# Fitting a minibinder to a DsbA family protein

This site on a DsbA family protein mixes exposed hydrophobic side chains with charged residues and loop backbone. A binder must cover the greasy parts while compensating any polar group that it takes away from water. The candidate here is a 66-residue minibinder.

Target sequence: MSDLPSVRTPVLDVWCELQCPDCATALDDVRALRARYGDRLEVRLRHFPVEKHKHAFAAAQAAEEAVEQGRGWDYIEAVLGRVAELDRKGEPFLVEVAAELGLDAEEFDTALIDGRHILIVDADQAEGKAIGVTGTPTYVIGGEHLDGGKSQEGLRARIEEIADRLLAGAE

Starting binder: QSVEEEFREAGESPRASRDIFKLLVAYGPRASAEERRRYRALVDELAPDDPYIQRVADRFLGRAAQ

This is the structural model for those sequences.
């Protein structure tokens, strides 16, 4: 006999880059959403390096290396909390943060210049452009796009409303 | 389009550093000794003041001659 259809964990995509001050401001909302939903909501950072931010592409590669080494969100939060230092110091700052978090800094520094993460970053940016992302941060959940760059007022509440609806439909 | 033309087009890009980096990764590992010298000269012309790109060029093409 037919069963209820399989349901997937709802996904919140956060289109972001690590030199963006608005993405730094959004971290409190991302942190609260991860704490509220745990495993019931998959929160993903999607790379969207902005052209005018010189270090955003290198920082996206750094975030991928931090994911590889098991500290992805810790790294993302540390860099976004210190955007002014990334602006001023550039790529050496990315390695400095990795060292502060106890990551393998020698491997981290190599990963910034050997191109190992180019494909992942480019694939994210291409997908973001294809679905209509034009700036950071942009939240995408349940097919709905929420522009965090213009206003963050009420965004967490709207994301929670959509997530709760998707979870209720899954049951 | 020749590889030289790709490098020159990348140097004119609003994302020159990123686009030159990608070319270095794509073409650097397979470059002959002559191609390394040619690509190095192009990178030094197009991005002389970009320390990140100079590090990437050092990795794939070797350091500029003194």
């Amino acid at each position: 006999m037919s069963d209820l259809p399989s349901v997937r964990t709802p996904v919140l995509d956060v289109w972001c880059e690590l030199q963006c001050p608005d993405c730094a401001t959004a971290l409190d909302d991302v942190r609260a959403l991860r704490a509220r939903y745990g495993d019931r909501l998959e929160v993903r950072l999607r790379h969207f390096p902005v052209e005018k931010h010189k270090h955003a592409f290198a920082a996206a590669q750094a975030a991928e290396e931090a994911v590889e080494q098991g500290r992805g969100w810790d790294y993302i939060e540390a860099v976004l909390g210190r955007v002014a230092e990334l602006d001023r110091k550039g790529e050496p700052f990315l390695v400095e943060v990795a060292a502060e978090l106890g990551l393998d800094a020698e491997e981290f520094d190599t990963a910034l210049i050997d191109g190992r993460h180019i494909l992942i970053v480019d694939a994210d940016q291409a997908e973001g452009k294809a679905i209509g992302v034009t700036g950071t941060p942009t939240y995408v959940i349940g097919g709905e796009h929420l522009d965090g760059g213009k206003s963050q007022e009420g965004l967490r509440a709207r994301i929670e409303e959509i997530a709760d609806r998707l979870l209720a439909g899954a049951e | 389009q020749s590889v030289e033309e790709e490098f020159r087009e990348a140097g004119e890009s609003p994302r020159a550093s990123r686009d030159i980096f990608k070319l270095l990764v794509a073409y650097g590992p397979r470059a002959s000794a002559e191609e390394r010298r040619r690509y190095r000269a192009l990178v030094d012309e197009l991005a002389p003041d970009d320390p990140y790109i100079q590090r990437v060029a050092d990795r794939f093409l070797g350091r500029a001659a003194q």

All structures and binding changes are predicted by computation, not measured. Each trial mutates the best design so far, called the parent. Target residues are always labelled as such, and all others belong to the binder.

## 1. Positions 15 and 18

Mutating arginine 15 to asparagine and arginine 18 to histidine is predicted to improve binding greatly. Arg15, in a loop, forms a salt bridge with target Glu51 but lies near the like charge of target Lys129. Neutral Asn15 drops both interactions and rests against target Glu51 and Phe57.

On helix 2, Arg18 pairs with target Asp122 and hydrogen-bonds to target Gln125. His18 instead hydrogen-bonds to that aspartate, stays against target Phe57 and adds contact with target Ile118. Reduced repulsion and closer packing may both help, but the mutations cannot be credited separately. Both carry forward.

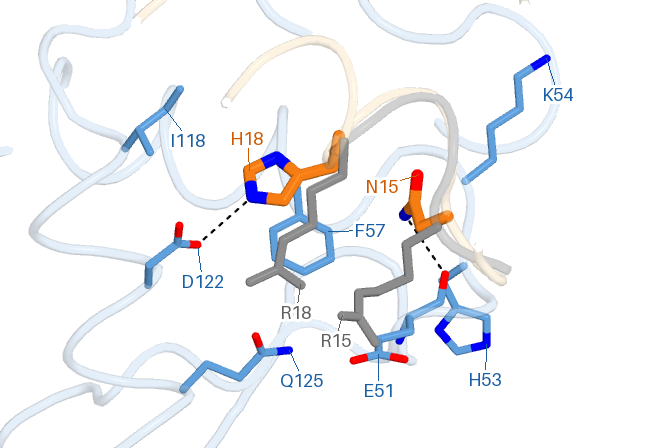
Arginine 15 to asparagine and arginine 18 to histidine, with old side chains gray, new ones orange, and target residues including Glu51, Phe57, Ile118 and Asp122 blue. These views use one predicted model apiece and draw its polar contacts as dashes; only those that persist from model to model count as bonds in the text.

## 2. Position 18

Histidine 18 to phenylalanine is computed to be strongly unfavorable. No reliable bound arrangement emerges, so there are no new contacts to interpret. One possibility is that a ring unable to hydrogen-bond fits poorly beside target Asp122. His18 stays.

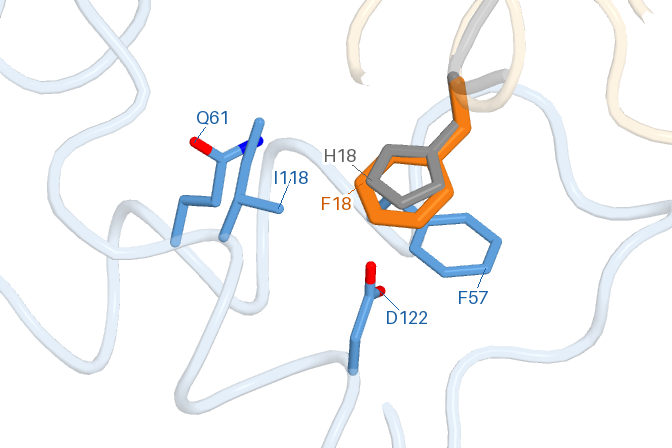
Histidine 18 to phenylalanine, overlaid on the parent's pose, with target Phe57, Ile118 and Asp122.

## 3. Position 21

With phenylalanine 21 changed to histidine, the target is expected to be bound far better than by the parent. Phe21, on helix 2, lies against target Ile113, Gly115 and Ile118. His21 still touches both isoleucines and adds hydrogen bonds to the backbone of target Leu112 and Ile113, while Arg59 gains a salt bridge with target Asp114. Histidine probably suits this spot because its ring can both cover a surface and satisfy backbone polar groups. The mutation is kept.

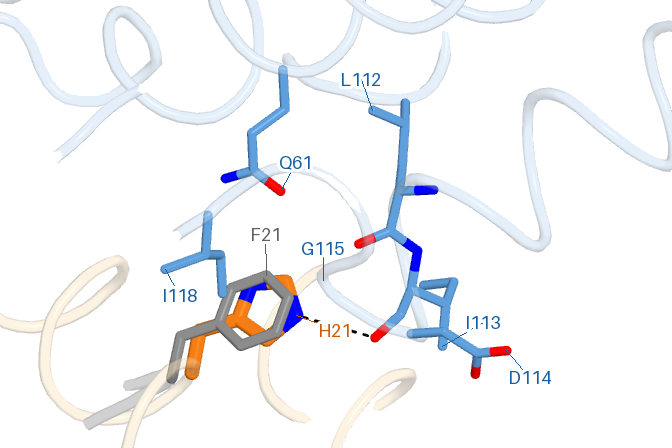
Phenylalanine 21 to histidine, with target Leu112, Ile113, Gly115 and Ile118.

## 4. Position 52

If tyrosine 52 is changed to lysine, the parent is predicted to remain the better binder. Tyr52, on helix 4, touches target Glu91 and Ile113 and hydrogen-bonds to the backbone of target Leu112. Lysine keeps only the glutamate contact, and His21 also loses its bond to that leucine. An opposite charge near the glutamate apparently cannot replace the ring.

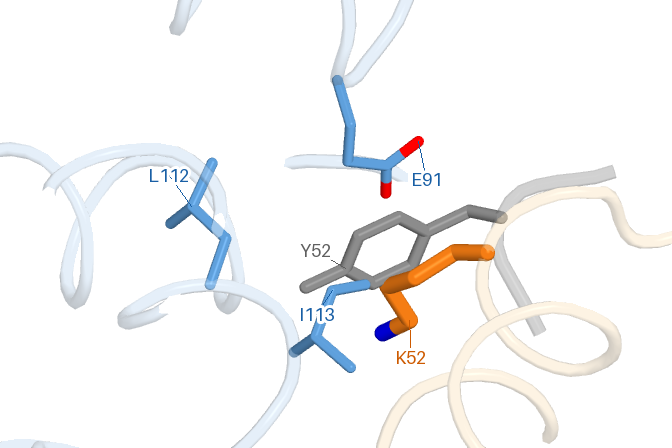
Tyrosine 52 to lysine, with target Glu91, Leu112 and Ile113.

## 5. Position 56

Modelled binding after mutating valine 56 to glutamate is much weaker. Val56, on helix 4, sits against target Ile113, and the variant cannot be placed with confidence. Pressing a carboxylate against a hydrocarbon side chain likely costs hydration and returns little.

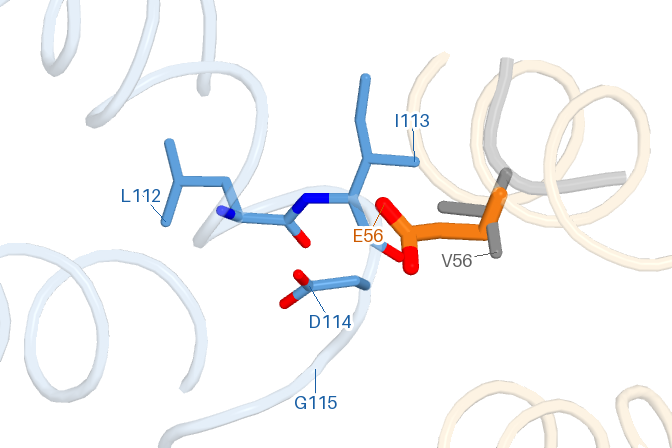
Valine 56 to glutamate, with target Ile113 and Asp114.

## 6. Position 14

After mutating proline 14 to aspartate, the binder is expected to hold the target about as tightly as the parent. The loop proline rests on target Glu51, which aspartate only grazes. His21's bond to target Leu112 and Arg59's salt bridge disappear, while Tyr52 gains contact with target Ala58. Contacts can evidently shift with little net effect. Pro14 stays.

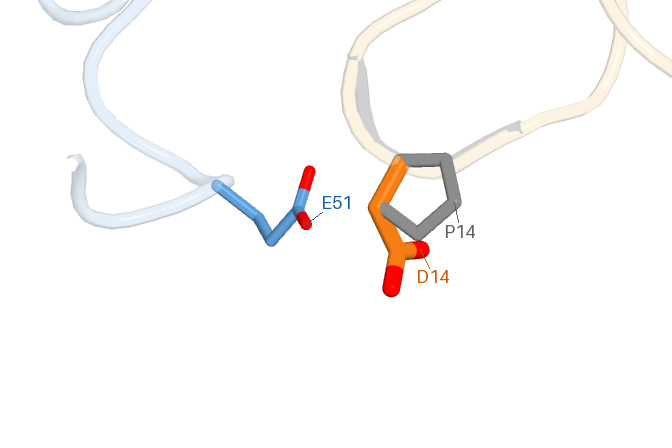
Proline 14 to aspartate, with target Glu51.

## 7. Positions 14 and 60

Mutating proline 14 to arginine and phenylalanine 60 to methionine weakens predicted binding. Arg14 merely brushes target Glu51 and Lys52, while Met60, on helix 4, touches target Asp114 as phenylalanine does. Arg59 loses its salt bridge, but that also happens in trial 6, so the contacts leave the decline unexplained. Neither mutation is kept.

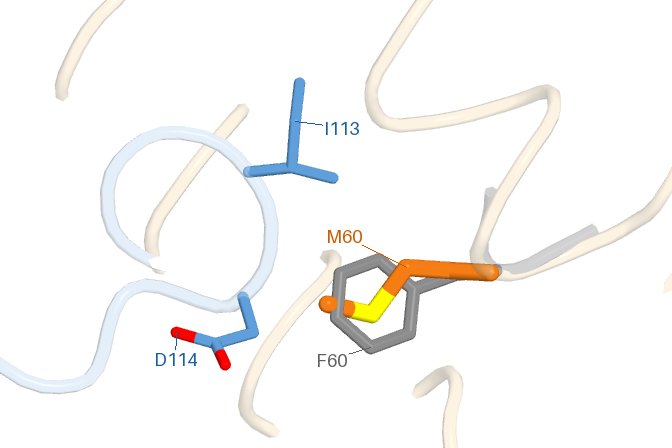
Phenylalanine 60 to methionine, with target Ile113 and Asp114.

## 8. Positions 25 and 59

Valine 25 to arginine, together with arginine 59 to methionine, is computed to be unfavorable. Val25, on helix 2, hardly reaches the target, whereas Arg25 hydrogen-bonds to the backbone of target Asp114 and Gly115. Met59, on helix 4, touches target Ile113 and Asp114 but cannot form arginine's salt bridge. Backbone bonds from Asn15 to target Glu51 and from His21 to target Leu112 also go. The losses seem to outweigh the gains, though neither mutation can be blamed alone.

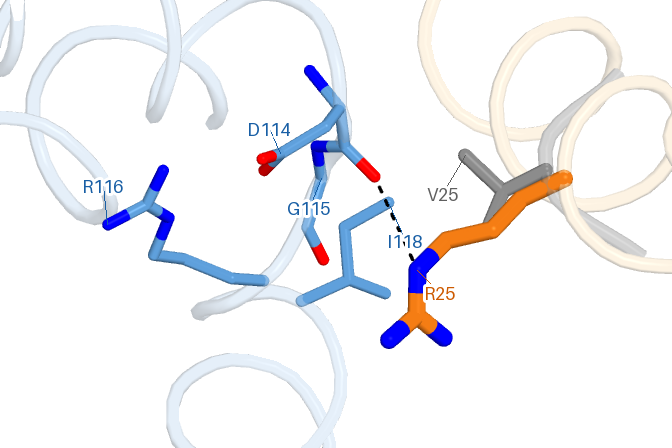
Valine 25 to arginine, with target Asp114, Gly115 and Ile118.

## 9. Position 52

With tyrosine 52 changed to asparagine, the target is expected to be bound less well than by the parent. The short amide touches target Glu91 but loses both the packing against target Ile113 and the bond to target Leu112. It probably lacks the necessary reach and nonpolar surface.

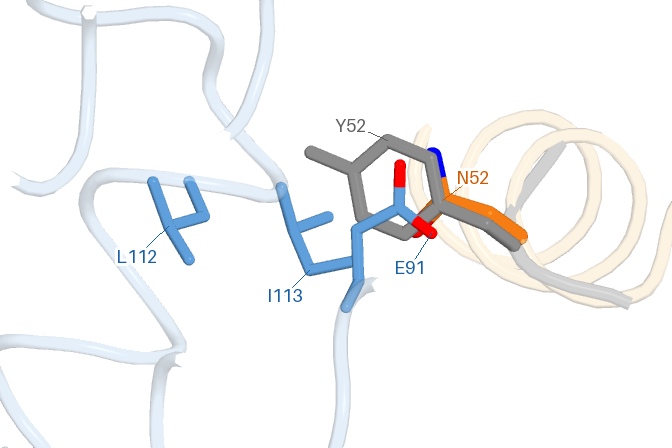
Tyrosine 52 to asparagine, with target Glu91, Leu112 and Ile113.

## 10. Position 15

If asparagine 15 is changed to histidine, the parent is predicted to stay ahead. Both residues lie against target Glu51 and Phe57. In the parent, however, Asn15 hydrogen-bonds to the backbone of target Glu51 and His53, whereas His15 bonds only to the glutamate. The compact amide may match this loop's backbone geometry better.

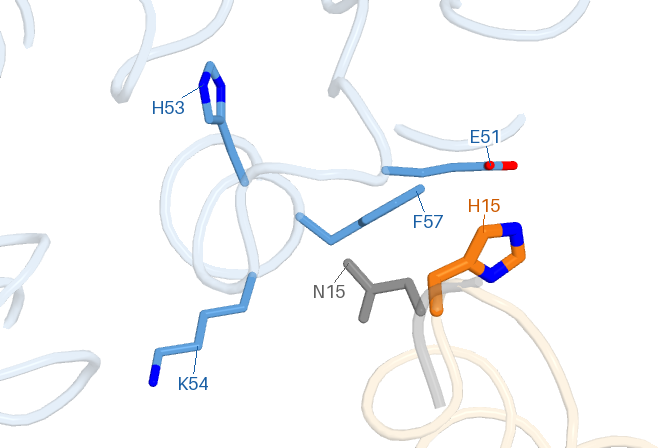
Asparagine 15 to histidine, with target Glu51, His53 and Phe57.

## 11. Position 52

Modelled binding after mutating tyrosine 52 to phenylalanine is stronger. Removing the hydroxyl ends the hydrogen bond to target Leu112, but the ring now packs against that residue as well as target Glu91 and Ile113. A hydrogen bond must repay the cost of stripping water from its partners, and this one may not. Phe52 carries forward.

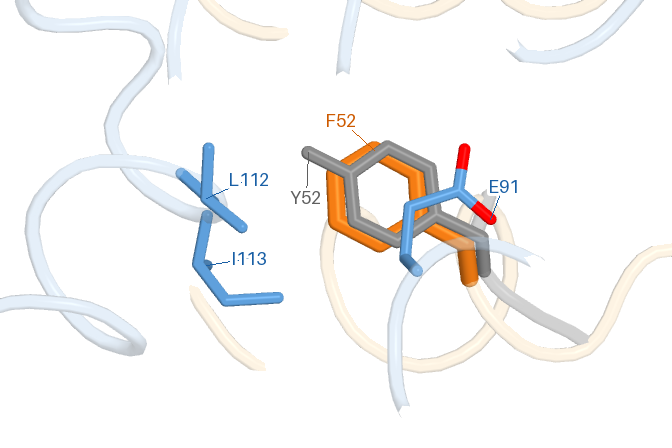
Tyrosine 52 to phenylalanine, with target Glu91, Leu112 and Ile113.

## 12. Position 21

After mutating histidine 21 to valine, the binder is expected to hold the target far less tightly. Valine's side chain cannot bond to the backbone of target Leu112 and Ile113, and it scarcely reaches target Ile118. Asn15 also loses its bond to target His53. Together with trial 3, this suggests that position 21 needs both reach and polarity.

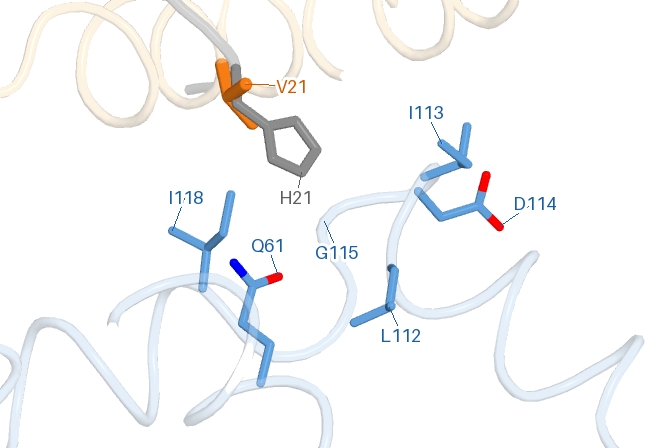
Histidine 21 to valine, with target Leu112, Ile113 and Ile118.

## 13. Positions 22 and 52

Mutating lysine 22 to arginine and phenylalanine 52 to valine sharply weakens predicted binding. Arg22, on helix 2, preserves lysine's contact with target Ile118 and salt bridge with target Asp122. Val52 loses target Leu112 and Ile113. Elsewhere, Asn15 and His21 lose part of their backbone bonding, and Asp50 loses its salt bridge with target Lys54. The missing ring is the likelier cause, but this trial does not isolate it.

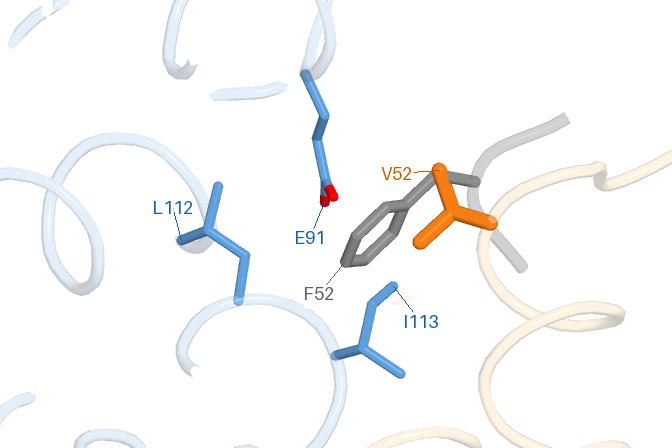
Phenylalanine 52 to valine, with target Glu91, Leu112 and Ile113.

## 14. Position 52

Phenylalanine 52 to threonine is computed to be strongly unfavorable. Threonine gains a hydrogen bond to target Glu91 but no longer touches target Leu112 or Ile113. Asn15 also lets go of target Glu51, and His21 of target Leu112. Every nonaromatic residue tried here retains only the glutamate, suggesting that the ring is what spans the gap to the hydrophobic patch.

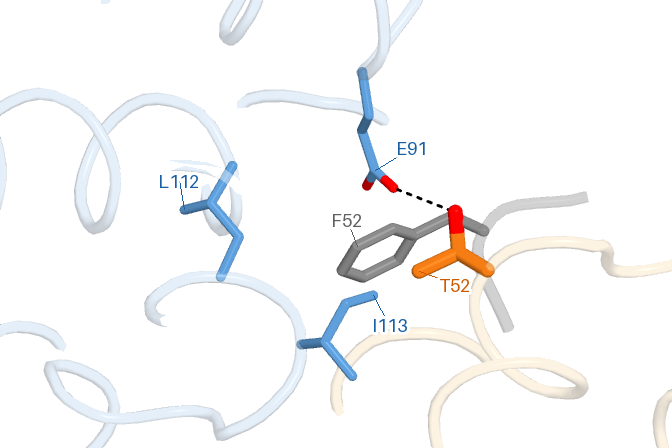
Phenylalanine 52 to threonine, with target Glu91, Leu112 and Ile113.

## 15. Position 18

With histidine 18 changed to methionine, the target is expected to be bound less well than by the parent. Methionine keeps target Phe57 but loses target Ile118 and the hydrogen bond to target Asp122. Asn15 sheds its packing and trades a backbone bond to target His53 for one to target Lys54. New packing by Lys22 and Val25 apparently does not compensate.

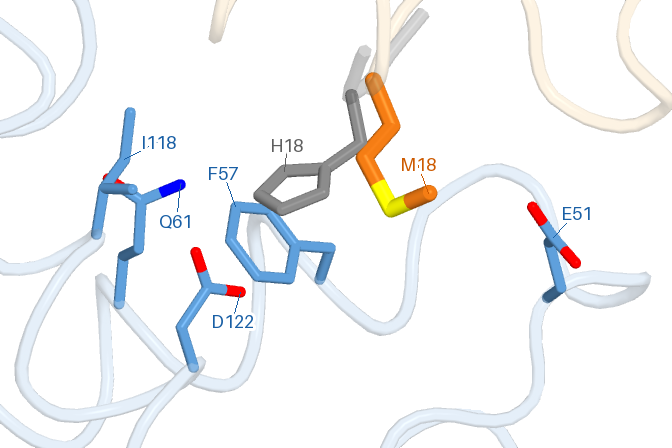
Histidine 18 to methionine, with target Phe57, Ile118 and Asp122.

## 16. Position 18

If histidine 18 is changed to asparagine, the parent is predicted to remain the stronger binder. Although polar, Asn18 misses target Asp122 and Ile118, touching only target Phe57. Asn15 again loses its packing and its bond to target His53. Histidine seems to combine shape and hydrogen bonding in a way that phenylalanine, methionine and asparagine cannot.

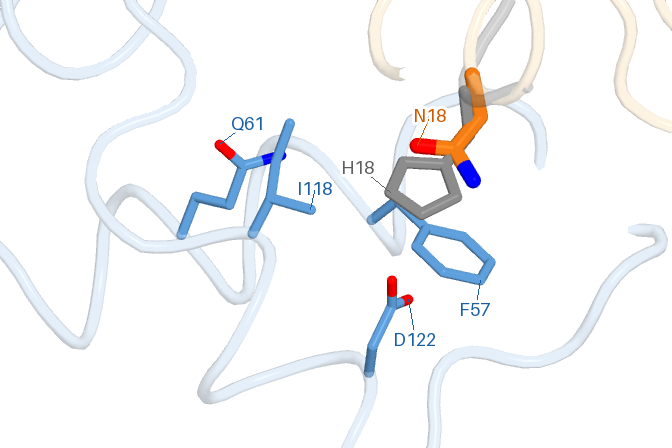
Histidine 18 to asparagine, with target Phe57, Ile118 and Asp122.

## What this target wants

The best design comes from trial 11 and carries Asn15, His18, His21 and Phe52. Its interface is modelled with confidence, and it is predicted to bind far better than the start.

Final binder: QSVEEEFREAGESPNASHDIHKLLVAYGPRASAEERRRYRALVDELAPDDPFIQRVADRFLGRAAQ

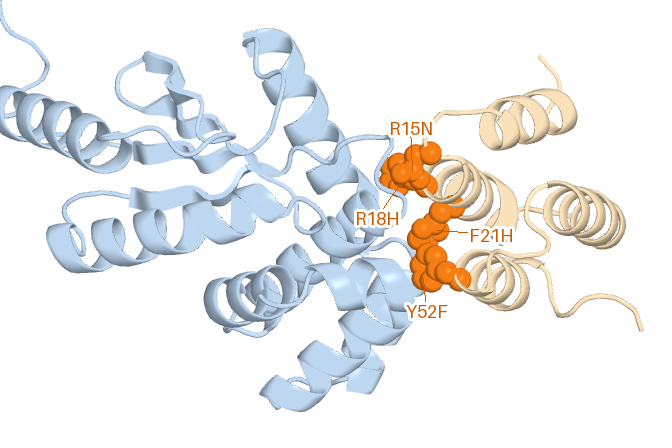
The final complex, with the target pale blue, the binder pale orange and side chains that differ from the start as orange spheres.

The predictions favor nonpolar cover around target Ile113, supplied by phenylalanine at 52 and valine at 56. They also favor neutral polar side chains that pack while they hydrogen-bond: His21 to the backbone of target Leu112 and Ile113, His18 to target Asp122, and Asn15 to the backbone of target Glu51 and His53.

Lys22, Asp50, Arg55 and Arg59 add salt bridges to target Asp122, Lys54, Asp109 and Asp114 respectively, though no trial isolates their value. Position 14 tolerates aspartate.

The predictions argue against glutamate at 56, small or charged residues at 52, histidine at 15, and exchanging His18 or His21 for a purely hydrophobic side chain. They also discourage gaining a hydrogen bond at the expense of packing against the hydrophobic patch.